The starting design was a nanobody set against a CBS domain-containing protein from Archaea, touching it with all three CDR loops and a little of its framework.

Target sequence: MRMDMFFSLLKKVRIREAMKSGVITVGLESTVHEVLKSLTENHVSGLVVVDEFGETWGVISSIDVIAALKDKSVEEINGLTAEDIMTPQAIEIGPEKTLEDAARVMAEKGIHRLVIGHPHEGRRVPVGIITATDIIRELKKEMS

Starting design: EVQLVESGGGLVQAGGSLRLSCVASGIIDDNATLAWYRQPPGNERDWVATIRVDRTLYADSVKGRFTVSRDNAKNTLYLQMNSLEPEDTATYYCWDNYRQIWGQGTLVTVSS

Backbone model:
């Protein structure tokens, strides 16, 4: 089956219908300890890093934390912030777009999650996350 | 409705410098997040740099060589590119994150 034809099944599902509502955020200045606490206490594999106005600057996954810290001493880790360890350039998409749109971005960029941003007072703020797993779940429903 | 227009692209020798401009046709909020992206020939559009108020962030491939800045009075975003290399060859686009709009792009070609 061609990818384009396969993804067309997702044209009728809006991102807001399939996304995980709400995001777990940390600030750019958050410490590594605060990041670890947030990941574990909220049982999530990823956080959205925001500035003081709530706009997205990056994302932190559990794997990203491990990769960022693997060769560092405790003293070095205590000096790091979310900004230092995040993946900058979080790719965003609007909640009004379709799951086909999200799937195409994920496939073309080789990424597994997108931050869902919504305009608010002159900036865009994160309102959700959609993952490749969320898309696969919806695709299974459409094929049933 | 706001339009973004990039300029300043051209042909430059490796090791050279260029300054790109992106002028908005309307007022851009002083707090707006603005960015530069680039699309190498035959490839996808890649993030280069972001600026919002007093904070900047750069892709690893351009850190130390590129500087993003803005002039709010002129509704203009700048990208100063130094120590250019052939892999910097791309069409460069400015991006307004709030409006989710792109400029038309300006081509930069770096010859060896």
């Amino acid at each position: 089956m061609r990818m384009d034809m396969f993804f067309s099944l997702l044209k009728k599902v809006r991102i807001r219908e399939a996304m995980k509502s709400g995001v777990i955020t940390v600030g750019l200045e958050s410490t590594v300890h605060e990041v670890l606490k947030s990941l574990t206490e909220n049982h999530v594999s990823g956080l959205v890093v925001v500035d003081e106005f709530g706009e997205t600057w990056g994302v932190i996954s559990s794997i990203d934390v491990i990769a960022a810290l693997k060769d560092k001493s405790v003293e070095e880790i205590n000096g790091l912030t979310a900004e230092d360890i995040m993946t900058p350039q979080a790719i965003e998409i609007g909640p009004e777009k379709t799951l086909e749109d999200a799937a195409r971005v994920m496939a073309e960029k080789g990424i597994h999650r997108l931050v869902i941003g919504h305009p608010h007072e002159g900036r865009r703020v994160p309102v959700g996350i959609i993952t490749a797993t969320d898309i696969i779940r919806e695709l299974k429903k459409e094929m049933s | 409705e706001v339009q973004l227009v990039e300029s300043g692209g051209g042909l430059v020798q490796a090791g050279g410098s260029l300054r790109l401009s992106c002028v908005a046709s309307g007022i851009i909020d002083d707090n707006a997040t603005l960015a530069w992206y680039r699309q190498p020939p035959g490839n996808e559009r890649d993030w280069v740099a972001t600026i919002r108020v007093d904070r900047t962030l750069y892709a690893d491939s351009v850190k130390g060589r590129f500087t993003v800045s803005r002039d709010n009075a002129k509704n203009t975003l700048y990208l100063q590119m130094n120590s250019l290399e052939p892999e910097d060859t791309a069409t460069y686009y400015c991006w307004d994150n709030y409006r989710q709009i792109w400029g038309q792009g300006t081509l930069v070609t770096v010859s060896s």

All structures and binding effects described here were computed, and none was measured. Residues are numbered sequentially along each chain, not by an antibody scheme, and every edit was to the binder.

The binder's CDR2 gathered around target Trp57, with salt bridges to nearby acids. CDR1 and CDR3 both hydrogen-bonded to target Glu55, while CDR3 also lay along the target's Pro119–Arg124 segment. Framework Trp47 rested on target Pro88. This was the initial working design.

The first mutant carried Arg55→Trp in CDR2, where the arginine lay against target Leu28 and Trp57 and formed a salt bridge with Glu29. The model suggested that the edit left affinity far lower than before. No reliable pose emerged. An indole offers plenty of surface, but probably could not replace the charge pairing.

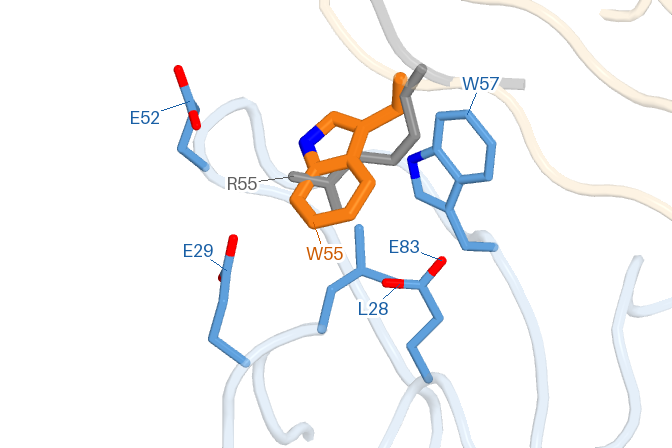
Arg55→Trp near target Leu28, Glu29 and Trp57, with the old side chain gray, the new one orange and target residues blue. Throughout, dashed lines are the polar contacts of just the one model drawn; a bond that most other predictions lack is treated as absent in the text.

In CDR1, Thr33→Arg replaced a hydrogen-bond partner of target Glu55. The model's output was essentially unaltered binding. The arginine reached the backbone of target Thr56 and Gln89 and leaned on Trp57, apparently trading one set of contacts for another of similar worth. The edit was not kept.

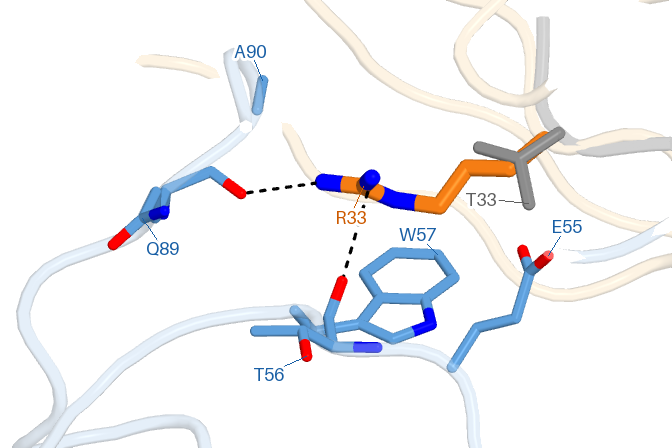
Thr33→Arg with target Glu55, Thr56, Trp57 and Gln89.

Arg52→Met and Leu57→Met came together in CDR2. Both original residues touched target Trp57, and the arginine also met Phe53 and paired with Asp51. The short version was likely much worse binding. The mutant had no dependable placement. Loss of the salt bridge was a plausible cause, although neither edit was tested alone.

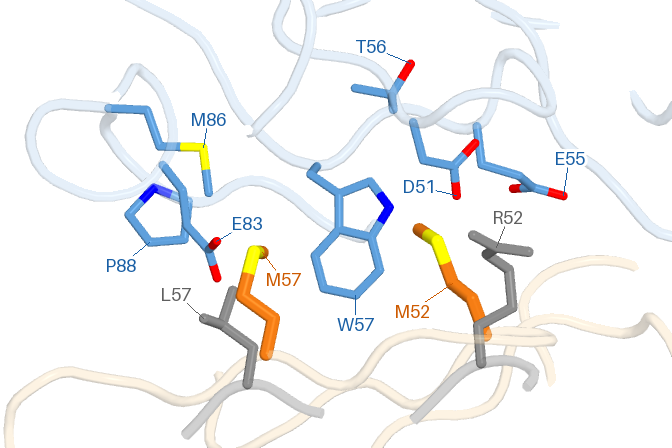
Arg52→Met and Leu57→Met with target Asp51, Trp57 and Pro88.

Thr50→Met lengthened another CDR2 neighbour of target Trp57. It was predicted to be roughly binding-neutral. The methionine touched target Glu55 as well as Trp57, but the pose shifted and binder Tyr98 left target Pro119. Gain and loss may have cancelled, and Thr50 stayed.

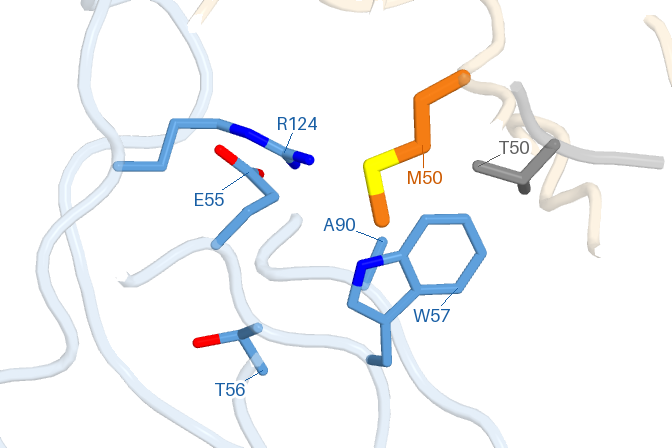
Thr50→Met with target Glu55, Thr56 and Trp57.

The next mutant combined Ala32→Ile, at a CDR1 residue that only grazed target Gly122, with Arg52→Pro, at the partner of target Asp51, Phe53 and Trp57. With these edits, affinity would probably decrease steeply. The model found no convincing complex. Proline removes the charge and constrains the backbone, but the bulkier isoleucine could also have contributed.

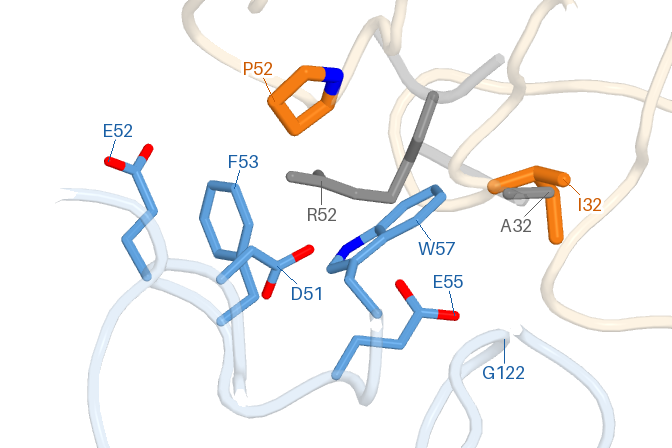
Ala32→Ile and Arg52→Pro with target Asp51, Phe53, Trp57 and Gly122.

Leu57→Glu altered a contact with target Trp57, while Tyr98→His altered the CDR3 ring lying on target Pro119, Gly122 and Arg123. The model suggested that the pair left affinity much lower. The pose was uncertain. An acid beside an indole and a smaller, more polar ring might each have weakened the packing.

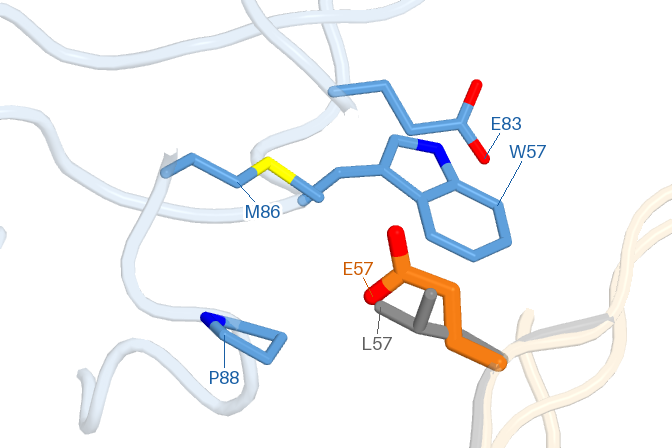
Leu57→Glu, laid onto the earlier design's pose, with target Trp57, Glu83 and Pro88.

Asn97→Asp changed the CDR3 amide that hydrogen-bonded to target Glu55. The model's output was impaired binding, with no trustworthy pose. Aspartate has nearly the same shape as asparagine, so the likely trouble was chemical: a hydrogen-bond donor had become a negative charge facing an acid.

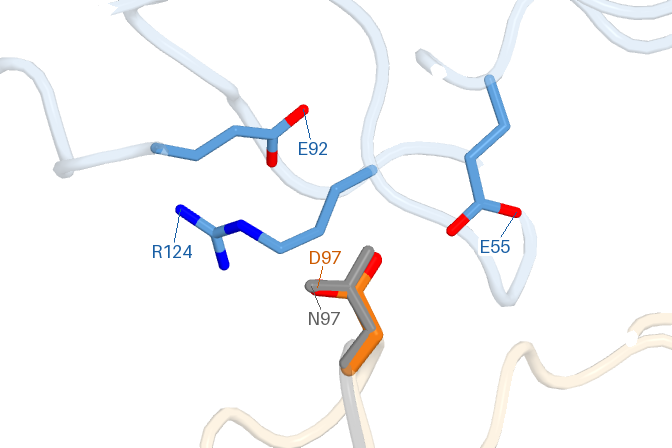
Asn97→Asp, laid onto the earlier design's pose, with target Glu55, Glu92 and Arg124.

Arg52→Tyr put an aromatic ring in place of the residue that paired with target Asp51 and touched Phe53 and Trp57. In brief, binding was likely far worse. No clear binding mode remained. Despite its aromatic neighbours, the site seemed unable to use a rigid, neutral ring in place of a flexible cation.

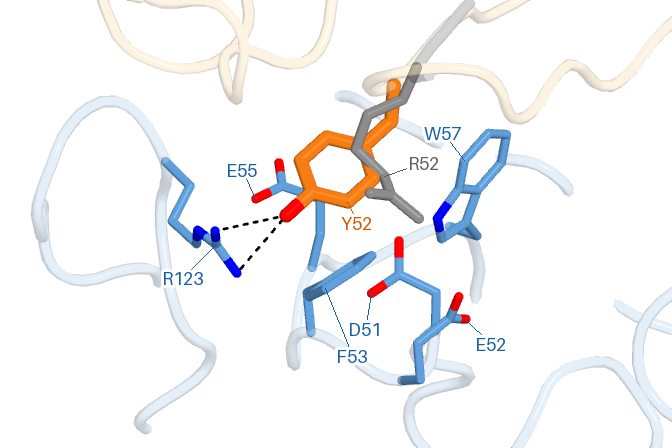
Arg52→Tyr with target Asp51, Phe53, Glu55 and Trp57.

Tyr98→Ile, made alone, replaced the ring on target Pro119, Gly122 and Arg123. It was a predicted loss for binding, and the model could not settle on a pose. A branched aliphatic side chain presumably covered this stretch less well than a broad, flat phenol.

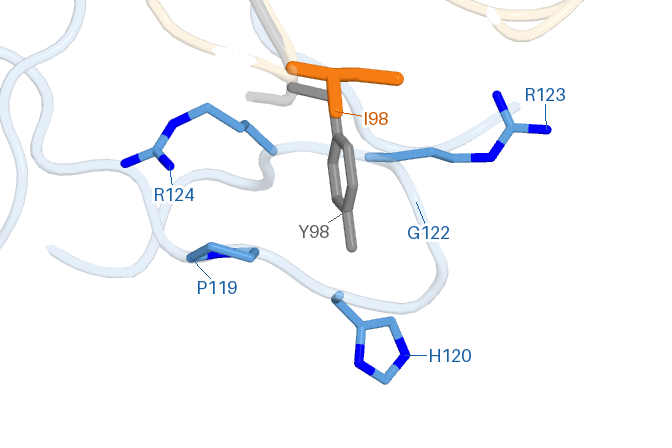
Tyr98→Ile with target Pro119, Gly122 and Arg123.

Thr33→Lys again replaced the hydrogen-bond partner of target Glu55, this time alongside Val53→Asp at a CDR2 position with no consistent target contact. With both in place, affinity would probably increase greatly. The lysine bonded to the backbone of target Thr56 and lay on Trp57, while the aspartate made no lasting contact. Binder Arg52 lost target Asp51 and Phe53, and binder Asn97 lost Glu55. These contacts did not explain the gain, and neither edit could be credited alone. The mutant became the working design.

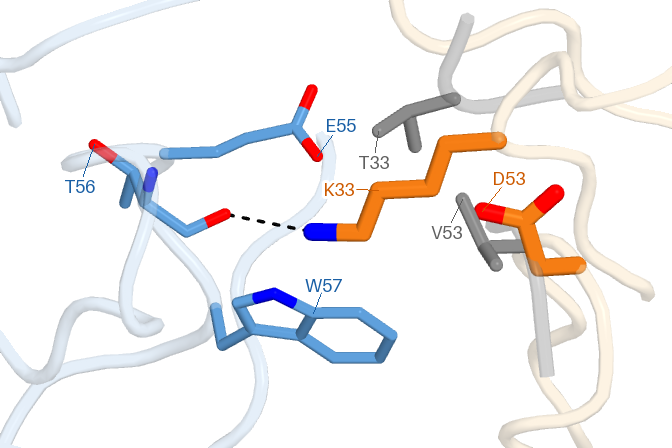
Thr33→Lys and Val53→Asp with target Glu55, Thr56 and Trp57.

Arg52→Ser shortened a residue that now paired with target Glu55, bonded to the Gly122 backbone and touched Trp57, but also pressed against the like-charged Arg123. The model suggested that the edit left affinity higher than before. Serine hydrogen-bonded to Glu55 and still touched Trp57. Binder Lys33 moved from target Trp57 to Glu55, Gln89 and Ala90, and binder Arg55 lost a salt bridge to target Glu83. With the Asp51 pairing already gone, relief from repulsion and crowding may have outweighed what the arginine offered. Ser52 was carried forward.

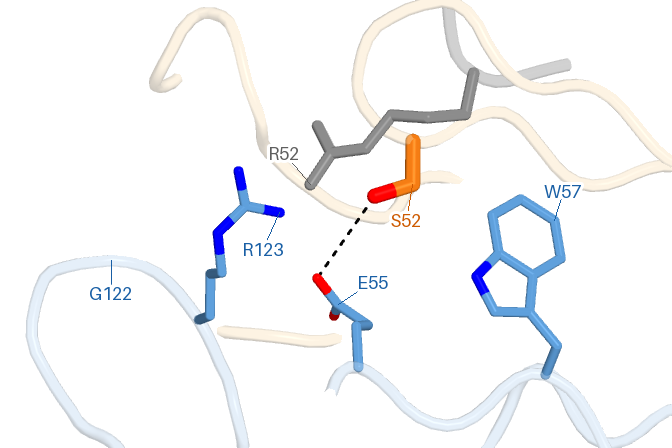
Arg52→Ser with target Glu55, Trp57, Gly122 and Arg123.

Asp53→Trp was paired with Trp95→Phe in CDR3. By now the aspartate formed a salt bridge with target Arg123 and touched Phe53, though close to the like-charged Asp51, while Trp95 bonded to the target's Ala90 backbone and rested on Ile91. The model's output was impaired binding. The new tryptophan engaged target Gly122 and Arg123, but the phenylalanine, lacking an indole NH, made no stable contact. The pose shifted, and binder Lys33 lost target Glu55, Gln89 and Ala90. Contacts gained elsewhere apparently did not compensate.

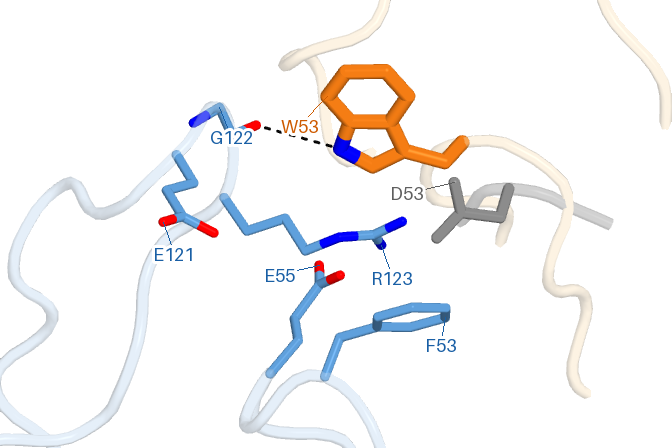
Asp53→Trp with target Phe53, Gly122 and Arg123.

Asn31→Arg extended a CDR1 residue that touched target Arg123. The short version was likely better binding. The arginine hydrogen-bonded to the target's Glu121 backbone and lay along Gly122 and Arg123, its reach seemingly worth more than any repulsion. Binder Tyr37 gained target Lys109 and binder Thr50 gained Ala90, although Lys33 lost its bond to target Gln89. This mutant became the working design.

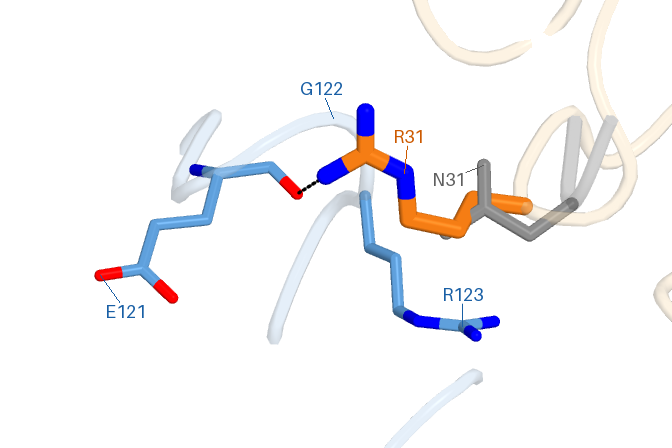
Asn31→Arg with target Glu121, Gly122 and Arg123.

Ser52→Arg, at a residue now touching only target Trp57, came with Gln100→Ile in CDR3, where the glutamine bonded to the target's Glu92 backbone and lay on Arg124. Together they were a large predicted loss for binding. The arginine regained target Glu55 but again crowded Arg123. The isoleucine touched target Ile93 and Arg124 without the hydrogen bond, and binder Lys33 lost target Ala90. The result agreed with the earlier preference for serine, though either edit could have contributed.

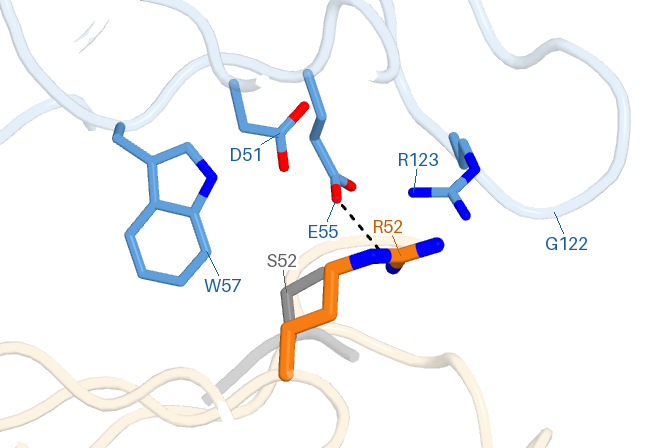
Ser52→Arg with target Glu55, Trp57 and Arg123.

Ser52→Asp placed an acid at the same contact with target Trp57. In that event, affinity would probably fall sharply. The aspartate formed a salt bridge with target Arg123 but sat close to Asp51 and Glu55, and binder Asp54 approached target Glu52. Binder Lys33 lost its bonds to target Ala90 and Glu92. Repulsion from the acidic cluster probably outweighed the new pairing.

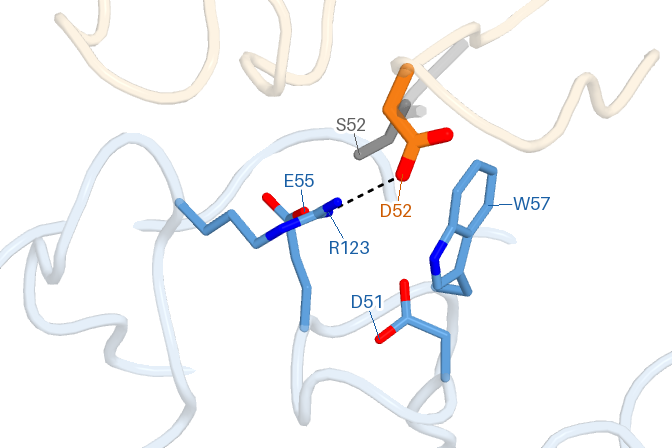
Ser52→Asp with target Asp51, Glu55, Trp57 and Arg123.

Arg55→Ser and Asn97→Tyr were made together. The arginine lay on target Leu28 and Trp57 and paired with Glu29 and Glu52. The asparagine bonded to the side chain and backbone of target Glu92 and, through its own backbone, to Arg124. The model suggested that affinity ended up far lower, and gave no credible pose. Lost salt bridges and a ring in a close-fitting polar site were both possible causes.

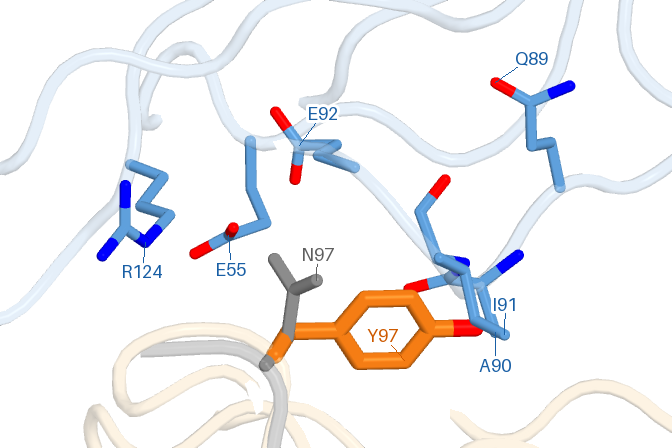
Asn97→Tyr, laid onto the earlier design's pose, with target Glu55, Glu92 and Arg124.

Ser52→Phe enlarged the small residue beside target Trp57. The model's output was severely impaired binding. The ring touched target Asp51, Phe53, Glu55 and Trp57, but binder Asp53 lost target Phe53 and Lys33 lost its bond to the target's Ala90 backbone. The added bulk probably displaced its neighbours and covered acids without offering them a polar partner.

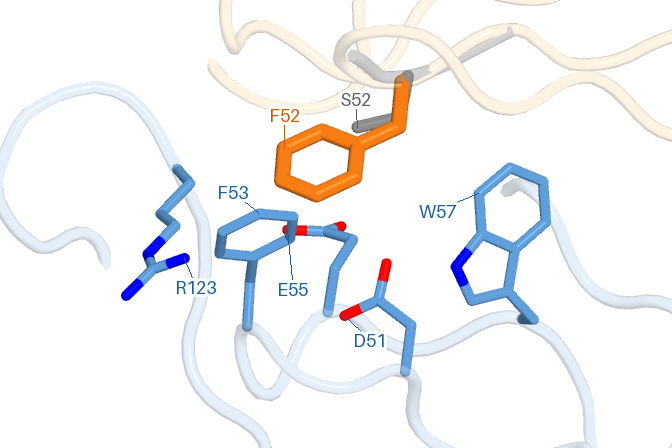
Ser52→Phe with target Asp51, Phe53, Glu55 and Trp57.

Arg31→Glu reversed the charge of the residue that bonded to the target's Glu121 backbone and lay along Gly122 and Arg123. In short, binding was likely worse. Glutamate kept only the contact with Arg123, forming no salt bridge, and binder Lys33 lost its bond to target Ala90. The site appeared to value a long hydrogen-bond donor above a charge opposite to Arg123.

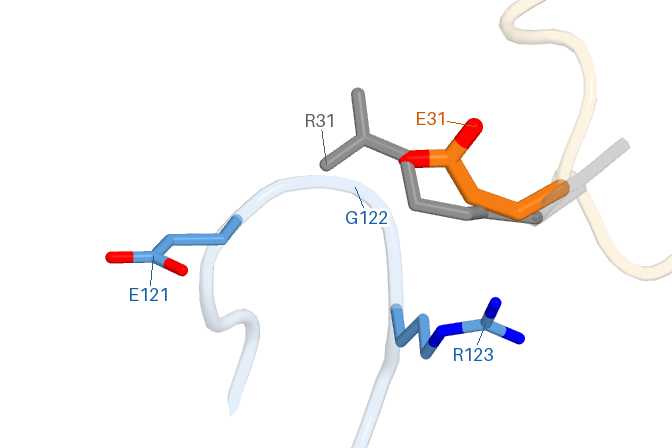
Arg31→Glu with target Glu121, Gly122 and Arg123.

The best design overall therefore carried Asn31→Arg, Thr33→Lys, Arg52→Ser and Val53→Asp. It was predicted to bind far better than the start, and its interface was modelled with confidence.

Final design: EVQLVESGGGLVQAGGSLRLSCVASGIIDDRAKLAWYRQPPGNERDWVATISDDRTLYADSVKGRFTVSRDNAKNTLYLQMNSLEPEDTATYYCWDNYRQIWGQGTLVTVSS

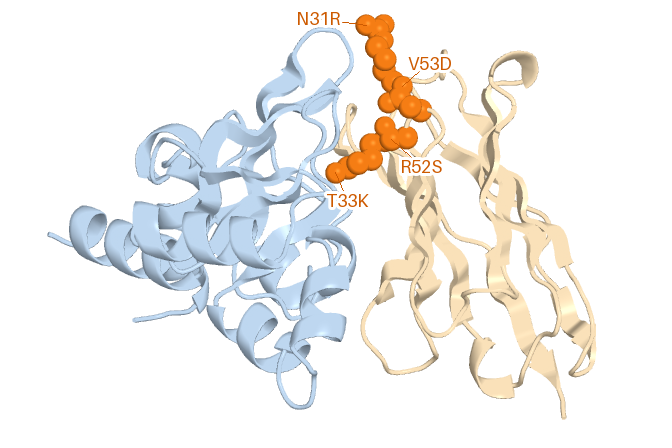
The whole final complex, with the target pale blue, the binder pale orange and the side chains that differ from the start as orange spheres.

The predictions favored a binder that surrounded target Trp57 while respecting the charges nearby. Binder Thr50, Ser52, Arg55 and Leu57 supplied that packing, with the cation at 55 reaching target Glu29 and Glu52. With Lys33 and Asp53 present, position 52 was best small, polar and neutral. Those two residues, supported only as a pair, ended up forming salt bridges with target Glu92 and Arg123, respectively.

Along the target's Pro119–Arg124 segment, the predictions favored a long hydrogen-bond donor at binder position 31 and a flat aromatic at 98, with a neutral amide at 97 beside target Glu92. Binder Trp95 on target Ile91 and Gln100 on the Glu92 backbone also seemed worth keeping, though neither was edited alone. The choices to avoid were acids at binder positions 31, 52 and 97, aromatic rings at 52, loss of the arginine at 55, and added bulk that bought new contacts at the expense of existing hydrogen bonds.